The target is XapR, a bacterial DNA-binding transcriptional activator.

Target sequence: MERVHRIDLKLLRYFLAVAEELHFGRAAARLNMSQPPLSIHVKELENQLGTPLFVRHSRSVALTHAGKILMEESRRLLFSANQAFAARGTDRTR

Starting nanobody, numbered sequentially along the chain: EVQLVESGGGVVQPGGSLRLSCVASRIDFSNLIMAWYRQTPGNQRDWLATILTERFKTYADSVKGRFTVSRDNAKNTVYLQMNSLRPEDTALYYCRDLGGRYWGQGTLVTVSS

Predicted starting complex, target first:
């Protein structure tokens, strides 16, 4: 059952890609992955956080209020994590 | 790997209050998404609250307005302030980071008249 090193940051990266693209297909392409696993991971994050982060209409995806706050917090957290890696001299990742 | 120790449980009367603490041993606590759960005998653990930062907190409907989650990153600690306690809040309470797979021993809360 035990396999997760950085799942919080990984799920935030997936979320942030969708939040910035407002389109799951474009976000999946940006992440170099297919859309079904991306959609599953975003839904898992919503379940773990106990709130929807997106509202889907037939032709559009939008952020909820919680989604907008999480977008700002995700950017700050991911930037801080990247700075920690750069300070240790490791390769930077986005 | 995060090691988590819950504390602060006890016996209180209905309407009472308790504050639970969860201390994590990991150095970079501030990057973790932390959550509280509870479990009654014979049932699965129920999610109660999640905290990313002081600006991002979510609650289950059953505890919204009565419970407050908070964190002190300098102390590697998450808190659960429980007010207006009811007998149905009797349970073993756990904290966990959302990326983790471990459950600690929990802290027991008993609400009885």
């Amino acid at each position: 059952m035990e396999r997760v090193h950085r799942i919080d940051l990984k799920l935030l990266r997936y979320f942030l890609a969708v939040a910035e693209e407002l389109h799951f297909g474009r976000a999946a392409a940006r992440l170099n992955m297919s859309q079904p696993p991306l959609s599953i991971h975003v839904k898992e994050l919503e379940n773990q956080l106990g709130t929807p982060l997106f509202v889907r209409h037939s032709r559009s995806v939008a952020l909820t209020h919680a989604g907008k706050i999480l977008m700002e917090e995700s950017r700050r957290l991911l930037f801080s994590a990247n700075q920690a890696f750069a300070a240790r001299g490791t390769d930077r990742t986005r | 790997e995060v090691q988590l120790v819950e504390s602060g449980g006890g016996v209180v009367q209905p309407g009472g209050s308790l504050r639970l603490s969860c201390v994590a041993s990991r150095i970079d606590f501030s990057n973790l998404i932390m959550a509280w759960y509870r479990q009654t005998p014979g049932n699965q653990r129920d999610w109660l609250a999640t905290i990313l930062t002081e600006r991002f907190k979510t609650y289950a409907d059953s505890v919204k307005g009565r419970f407050t989650v908070s964190r002190d990153n300098a102390k590697n600690t998450v808190y659960l302030q429980m007010n207006s306690l009811r007998p149905e809040d009797t349970a073993l309470y756990y904290c966990r980071d959302l990326g983790g797979r471990y459950w600690g021993q929990g802290t027991l809360v008993t609400v009885s008249s």

All structures and outcomes here are computed predictions, not laboratory measurements.

## Variant 1

What does T53N+F56I, in the nanobody's CDR2, do to the starting design?

Prediction: The variant ranks lower, and the starting design remains the parent. Binder T53 originally hydrogen-bonds to target E73, while F56 rests against target L49, A66, I69 and L70. No reliable binding mode emerges with asparagine and the smaller isoleucine, and either could be responsible.

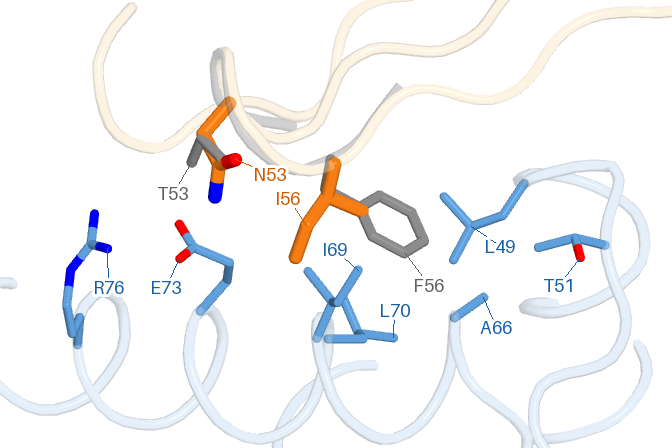
T53N+F56I overlaid on the parent's pose, with old side chains gray, new ones orange and target residues, including L49, I69 and E73, blue. These views use one predicted model apiece and draw its polar contacts as dashes; only those that persist from model to model count as bonds in the text.

## Variant 2

How do two tyrosines in CDR2, T53Y+T58Y, fare?

Prediction: They underperform in silico and are dropped. The parent's threonines hydrogen-bond to target E73 and the backbone of target L49, respectively. The variant cannot be placed with confidence, perhaps because rings are too bulky for one or both sites.

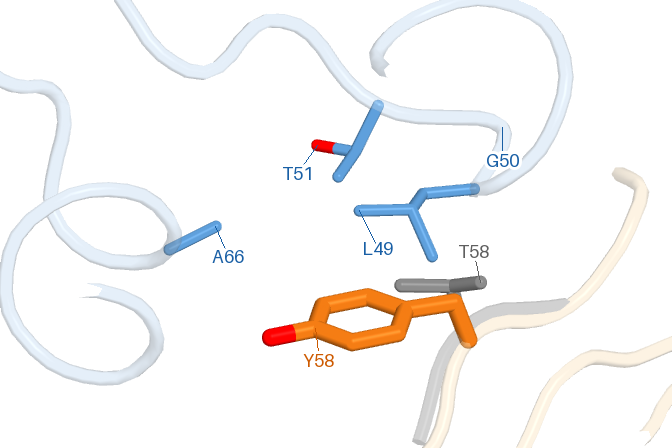
T58Y overlaid on the parent's pose, near target L49, G50 and T51.

## Variant 3

What about T58N alone?

Prediction: It ranks lower, so threonine stays. Besides its hydrogen bond, binder T58 lies against target L49 and T51. Asparagine is also polar, yet leaves the docking uncertain, suggesting that threonine's compact, branched shape matters.

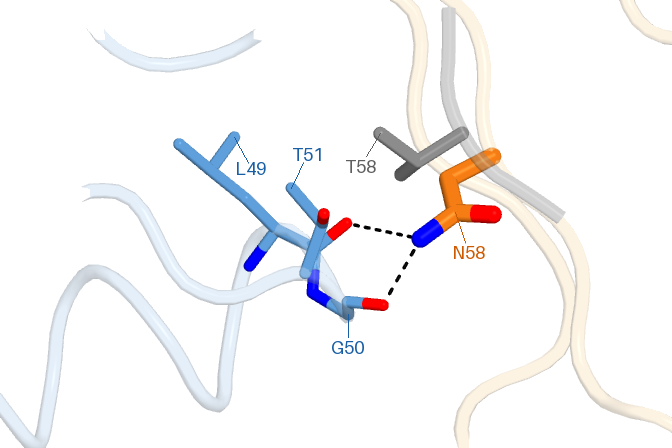
T58N beside target L49, G50 and T51.

## Variant 4

Does Y102T, in CDR3, change the ranking?

Prediction: The variant ranks about level with the parent and is not adopted. Neither residue touches the target consistently, which may explain the indifference, although binder L52 gains a contact with target L70.

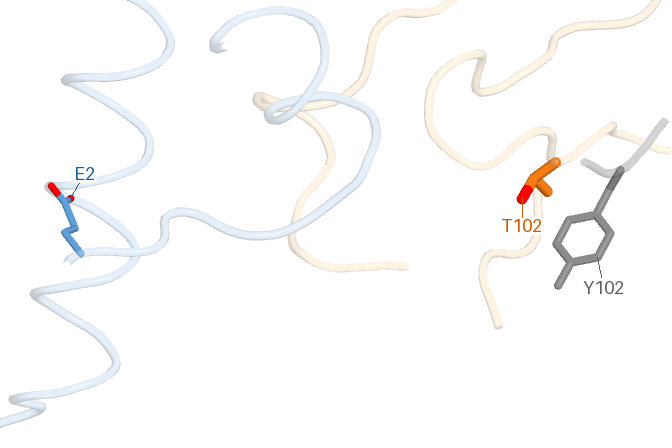
Y102T with target E2.

## Variant 5

What follows from lengthening a CDR2 side chain with T50M?

Prediction: Methionine underperforms in silico and is discarded. Binder T50 hydrogen-bonds to the backbone of target Q48 and touches target L49. Losing its hydroxyl or adding bulk could explain why no dependable complex is modelled.

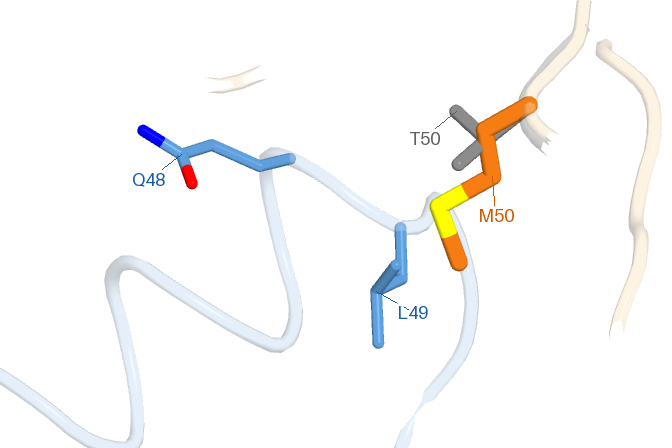
T50M overlaid on the parent's pose, beside target Q48 and L49.

## Variant 6

How does the design respond to lysines in CDR2 and CDR3, F56K+G99K?

Prediction: It ranks lower, leaving the parent in place. Binder G99 only grazes target I7, whereas F56 covers a nonpolar patch. The variant's placement is unresolved; burying a charge on that patch is a plausible cost, but the mutations are not separated.

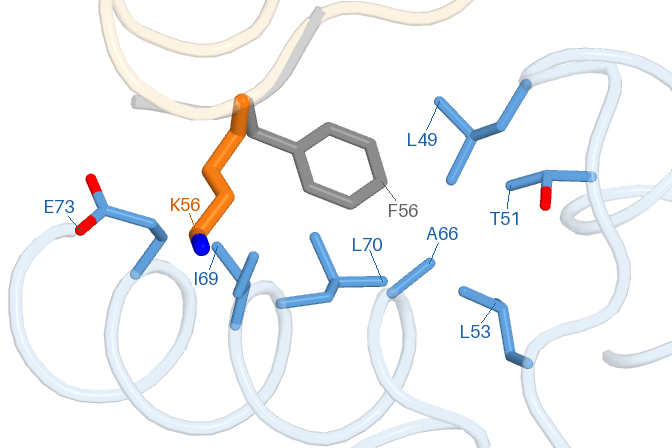
F56K overlaid on the parent's pose, near target L49, A66, I69 and L70.

## Variant 7

What happens with I33F+G99N, in CDR1 and CDR3?

Prediction: This pair ranks far higher and becomes the parent. Binder I33 hardly reaches target L49, but F33 nestles against target I7, L12 and L77. N99 only brushes target R6 and I7. Elsewhere, binder L52 trades target L77 for L49, and F56 adds target L53.

The larger ring seems to bridge nonpolar residues from the target's N-terminal loop and its helices, though the gain belongs to both mutations together.

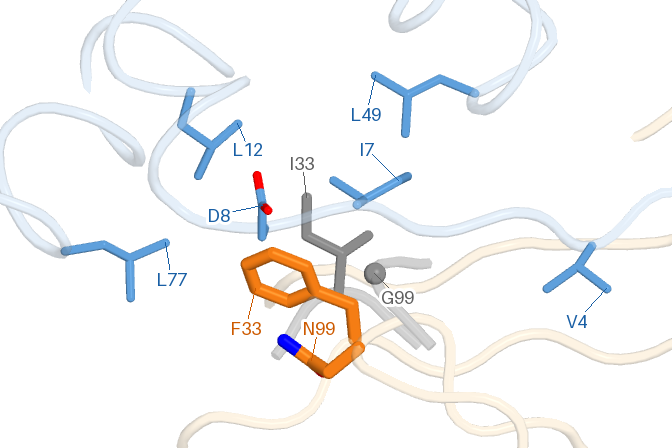
I33F+G99N with target I7, L12, L49 and L77.

## Variant 8

Where does L52I+K57I, in CDR2, rank?

Prediction: It ranks higher, and both mutations are carried forward. Binder I52 keeps leucine's contact with target L49 and adds target I7, so its different branching may suit this nonpolar surface. Binder W47 gains target H5, while T58 loses target T51. Position 57 has no consistent contact before or after, leaving any contribution unexplained.

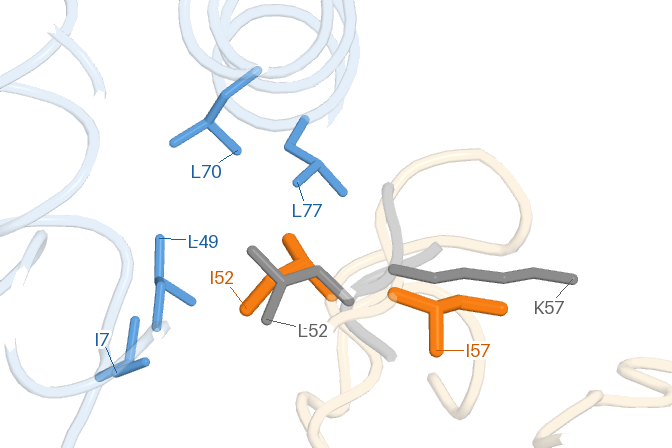
L52I+K57I with target I7, L49, L70 and L77.

## Variant 9

What is the effect of F33Y+L98G, in CDR1 and CDR3?

Prediction: The variant underperforms heavily in silico and is rejected. Binder Y33 gains hydrogen bonds to the backbone of target I7, D8 and L9 but loses target L77. G98 retains a backbone hydrogen bond with target I7, without leucine's packing against target H5 and I7. Binder I52 also loses target I7, and R96 its hydrogen bond to target H5.

The new hydrogen bonds apparently cannot offset the lost contacts, or perhaps glycine's added flexibility.

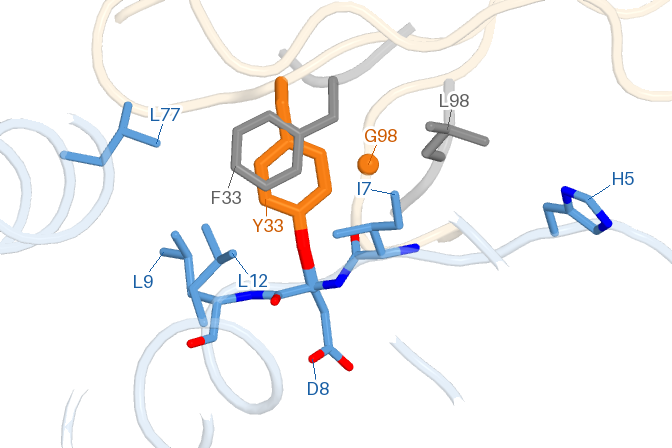
F33Y+L98G with target H5, I7, D8, L9 and L77.

## Variant 10

How does I52F+N99T, in CDR2 and CDR3, compare with the parent?

Prediction: It ranks lower and is set aside. Binder F52 meets target L70, E73 and L77 instead of I7 and L49, while T99 settles against target I7, which asparagine only skims. Binder F33 exchanges target D8 and L77 for L49 and L70. The second ring may be displacing the first from a more favorable position.

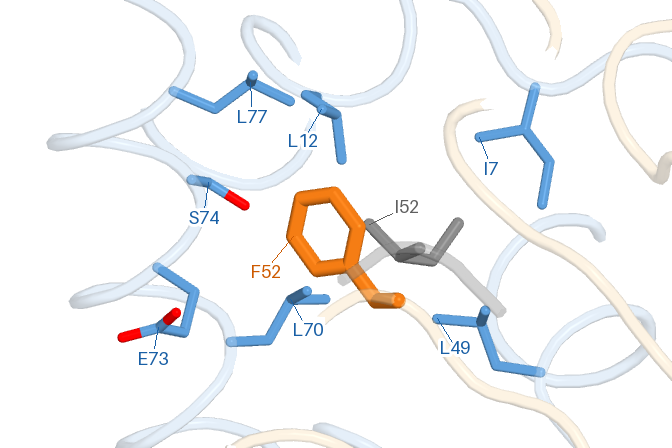
I52F among target I7, L49, L70, E73 and L77.

## Variant 11

What does removing a CDR3 charge with R101Q do?

Prediction: The ranking is essentially unchanged, so the parent stays. Binder R101 has no persistent contact in this parent, and glutamine only grazes target R3. The charge appears to matter little here.

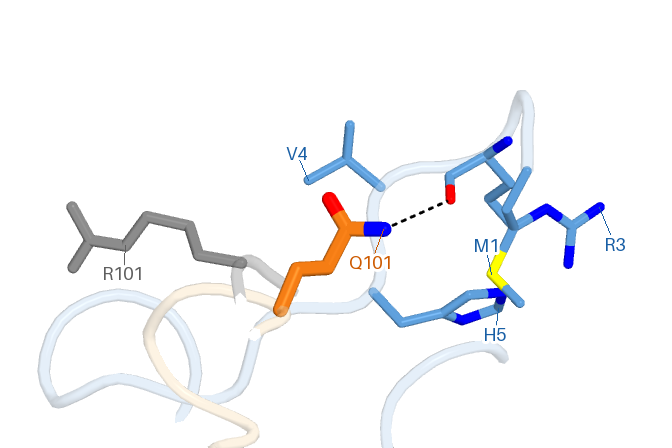
R101Q near target R3 and V4, with the parent overlaid on the variant's pose.

## Variant 12

And what about adding a CDR3 charge with N99E?

Prediction: Glutamate outperforms asparagine in silico, giving a new parent. Binder N99 lightly touches target R6, I7 and D8; E99 makes a backbone hydrogen bond to target R6 and lies against target D8. Binder R101 gains target V4, while framework Q44 and W47 lose their contacts near the target's N-terminus.

CDR3 may now sit more snugly along the target loop. Attraction to target R6 could help, but no salt bridge is modelled.

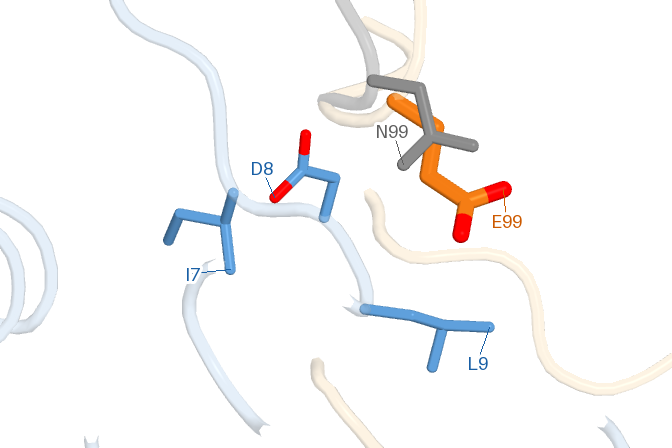
N99E beside target I7, D8 and L9.

## Variant 13

How does CDR2 respond to T53W+F56R?

Prediction: The variant ranks far lower and is not kept. In the parent, binder T53 hydrogen-bonds to target E73 and touches target L77, while F56 covers its nonpolar patch. No convincing arrangement emerges afterward, possibly because of bulk at 53, charge at 56, or both.

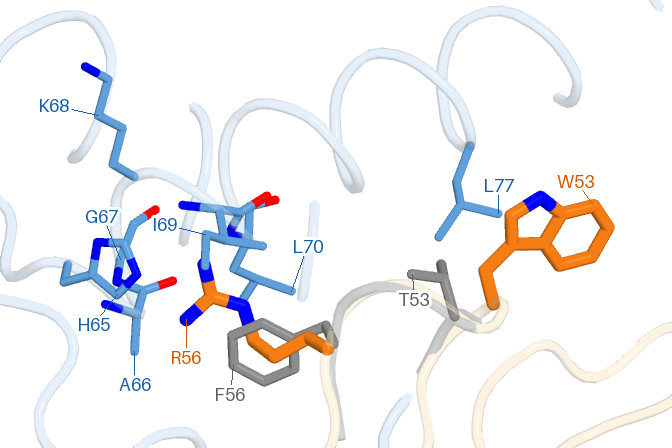
T53W+F56R overlaid on the parent's pose, near target A66, I69, L70 and L77.

## Variant 14

What comes of I52L+G100P, which restores a CDR2 leucine and puts proline in CDR3?

Prediction: The pair underperforms sharply in silico and is dropped. Binder I52 contacts target I7 and L49, G100 has no regular partner, and the variant's contacts are uncertain. Earlier parents accommodate leucine, so proline may be distorting CDR3, though it is not tested alone.

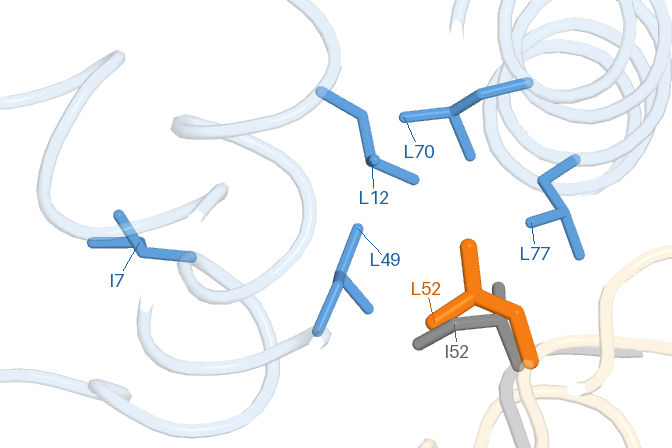
I52L with target I7, L12 and L49.

## Variant 15

What if the CDR1 tyrosine accompanies that leucine, as F33Y+I52L?

Prediction: This combination ranks far lower, and the parent stands. Binder F33 and I52 both lean on target I7, and changing them together yields no trustworthy pose. An added hydroxyl and altered branching might disturb their shared nonpolar cluster.

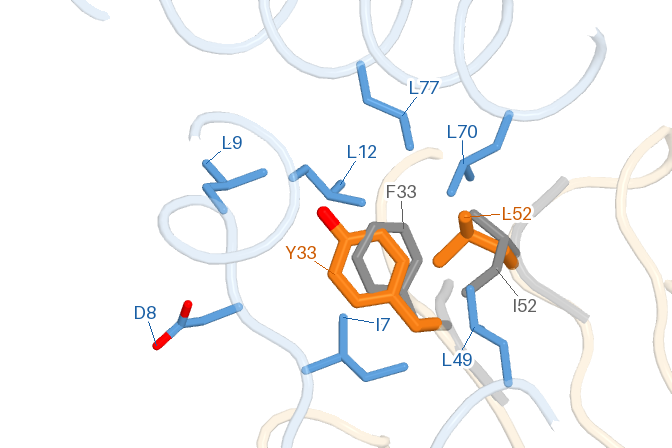
F33Y+I52L with target I7, L12, L49 and L77.

## Variant 16

How do tyrosines in CDR2 and CDR3, I52Y+R96Y, perform?

Prediction: They underperform by a wide margin in silico, and neither is retained. The parent's I52 fits against target I7 and L49, and its R96 hydrogen-bonds to the backbone of target H5. The variant has no clear docking. Crowding at 52 would agree with the phenylalanine variant, but losing arginine could also matter.

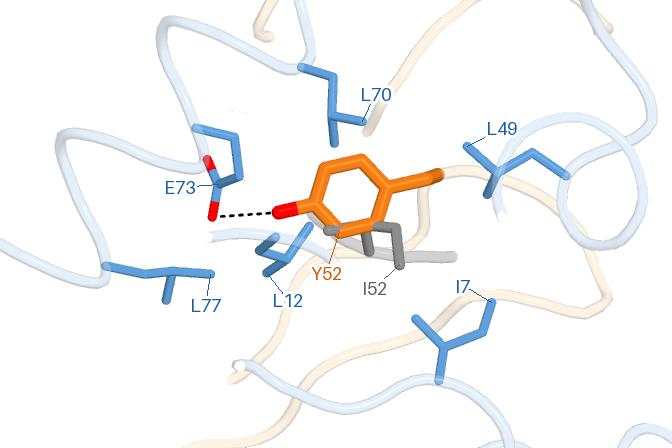
I52Y among target I7, L49, L70 and E73.

## Variant 17

What does exchanging one nonpolar CDR2 residue for another, F56L, do?

Prediction: Leucine ranks far lower, so phenylalanine stays. Binder F56 spans target L49, A66, I69 and L70, and this single mutation leaves the complex poorly defined. Nonpolar character alone seems insufficient; the patch probably favors the ring's broad, flat surface.

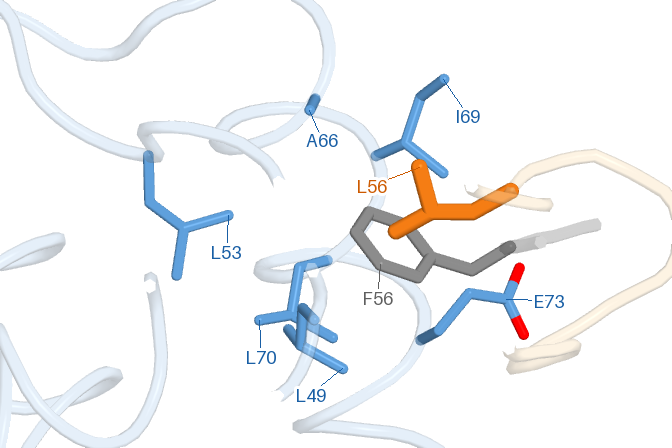
F56L beside target L49, A66, I69 and L70.

## What the target favors

The best design is variant 12, carrying I33F+L52I+K57I+G99E. It ranks far higher than the starting nanobody, and its interface is predicted with moderate confidence.

Final sequence: EVQLVESGGGVVQPGGSLRLSCVASRIDFSNLFMAWYRQTPGNQRDWLATIITERFITYADSVKGRFTVSRDNAKNTVYLQMNSLRPEDTALYYCRDLEGRYWGQGTLVTVSS

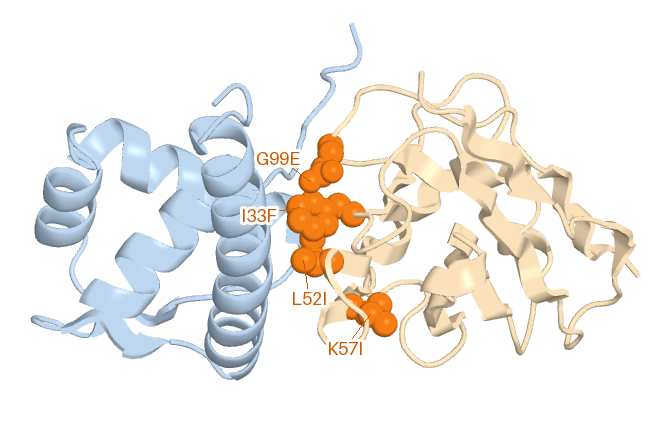
The final complex, with the target pale blue, the binder pale orange and the side chains of I33F+L52I+K57I+G99E as orange spheres.

The predictions favor a closely fitted nonpolar center: phenylalanine at binder position 56 against target L49, A66, I69 and L70, another at 33 against target I7, L12 and L77, and isoleucine at 52 against target I7 and L49. Framework W47 adds contact with target L49 and G50.

Around this center, they favor compact threonines at binder positions 50, 53 and 58, with R55 forming a salt bridge to target E73. CDR3 follows the target's N-terminal loop through hydrogen bonds from binder R96, L98 and E99, with glutamate preferred to asparagine at 99. The mutations tried at 101 and 102 matter little.

Single mutations argue against leucine at binder position 56, methionine at 50 and asparagine at 58. Paired mutations argue less directly against positive charge at 56, rings at 52 or 53, tyrosine at 33, glycine at 98 and proline at 100.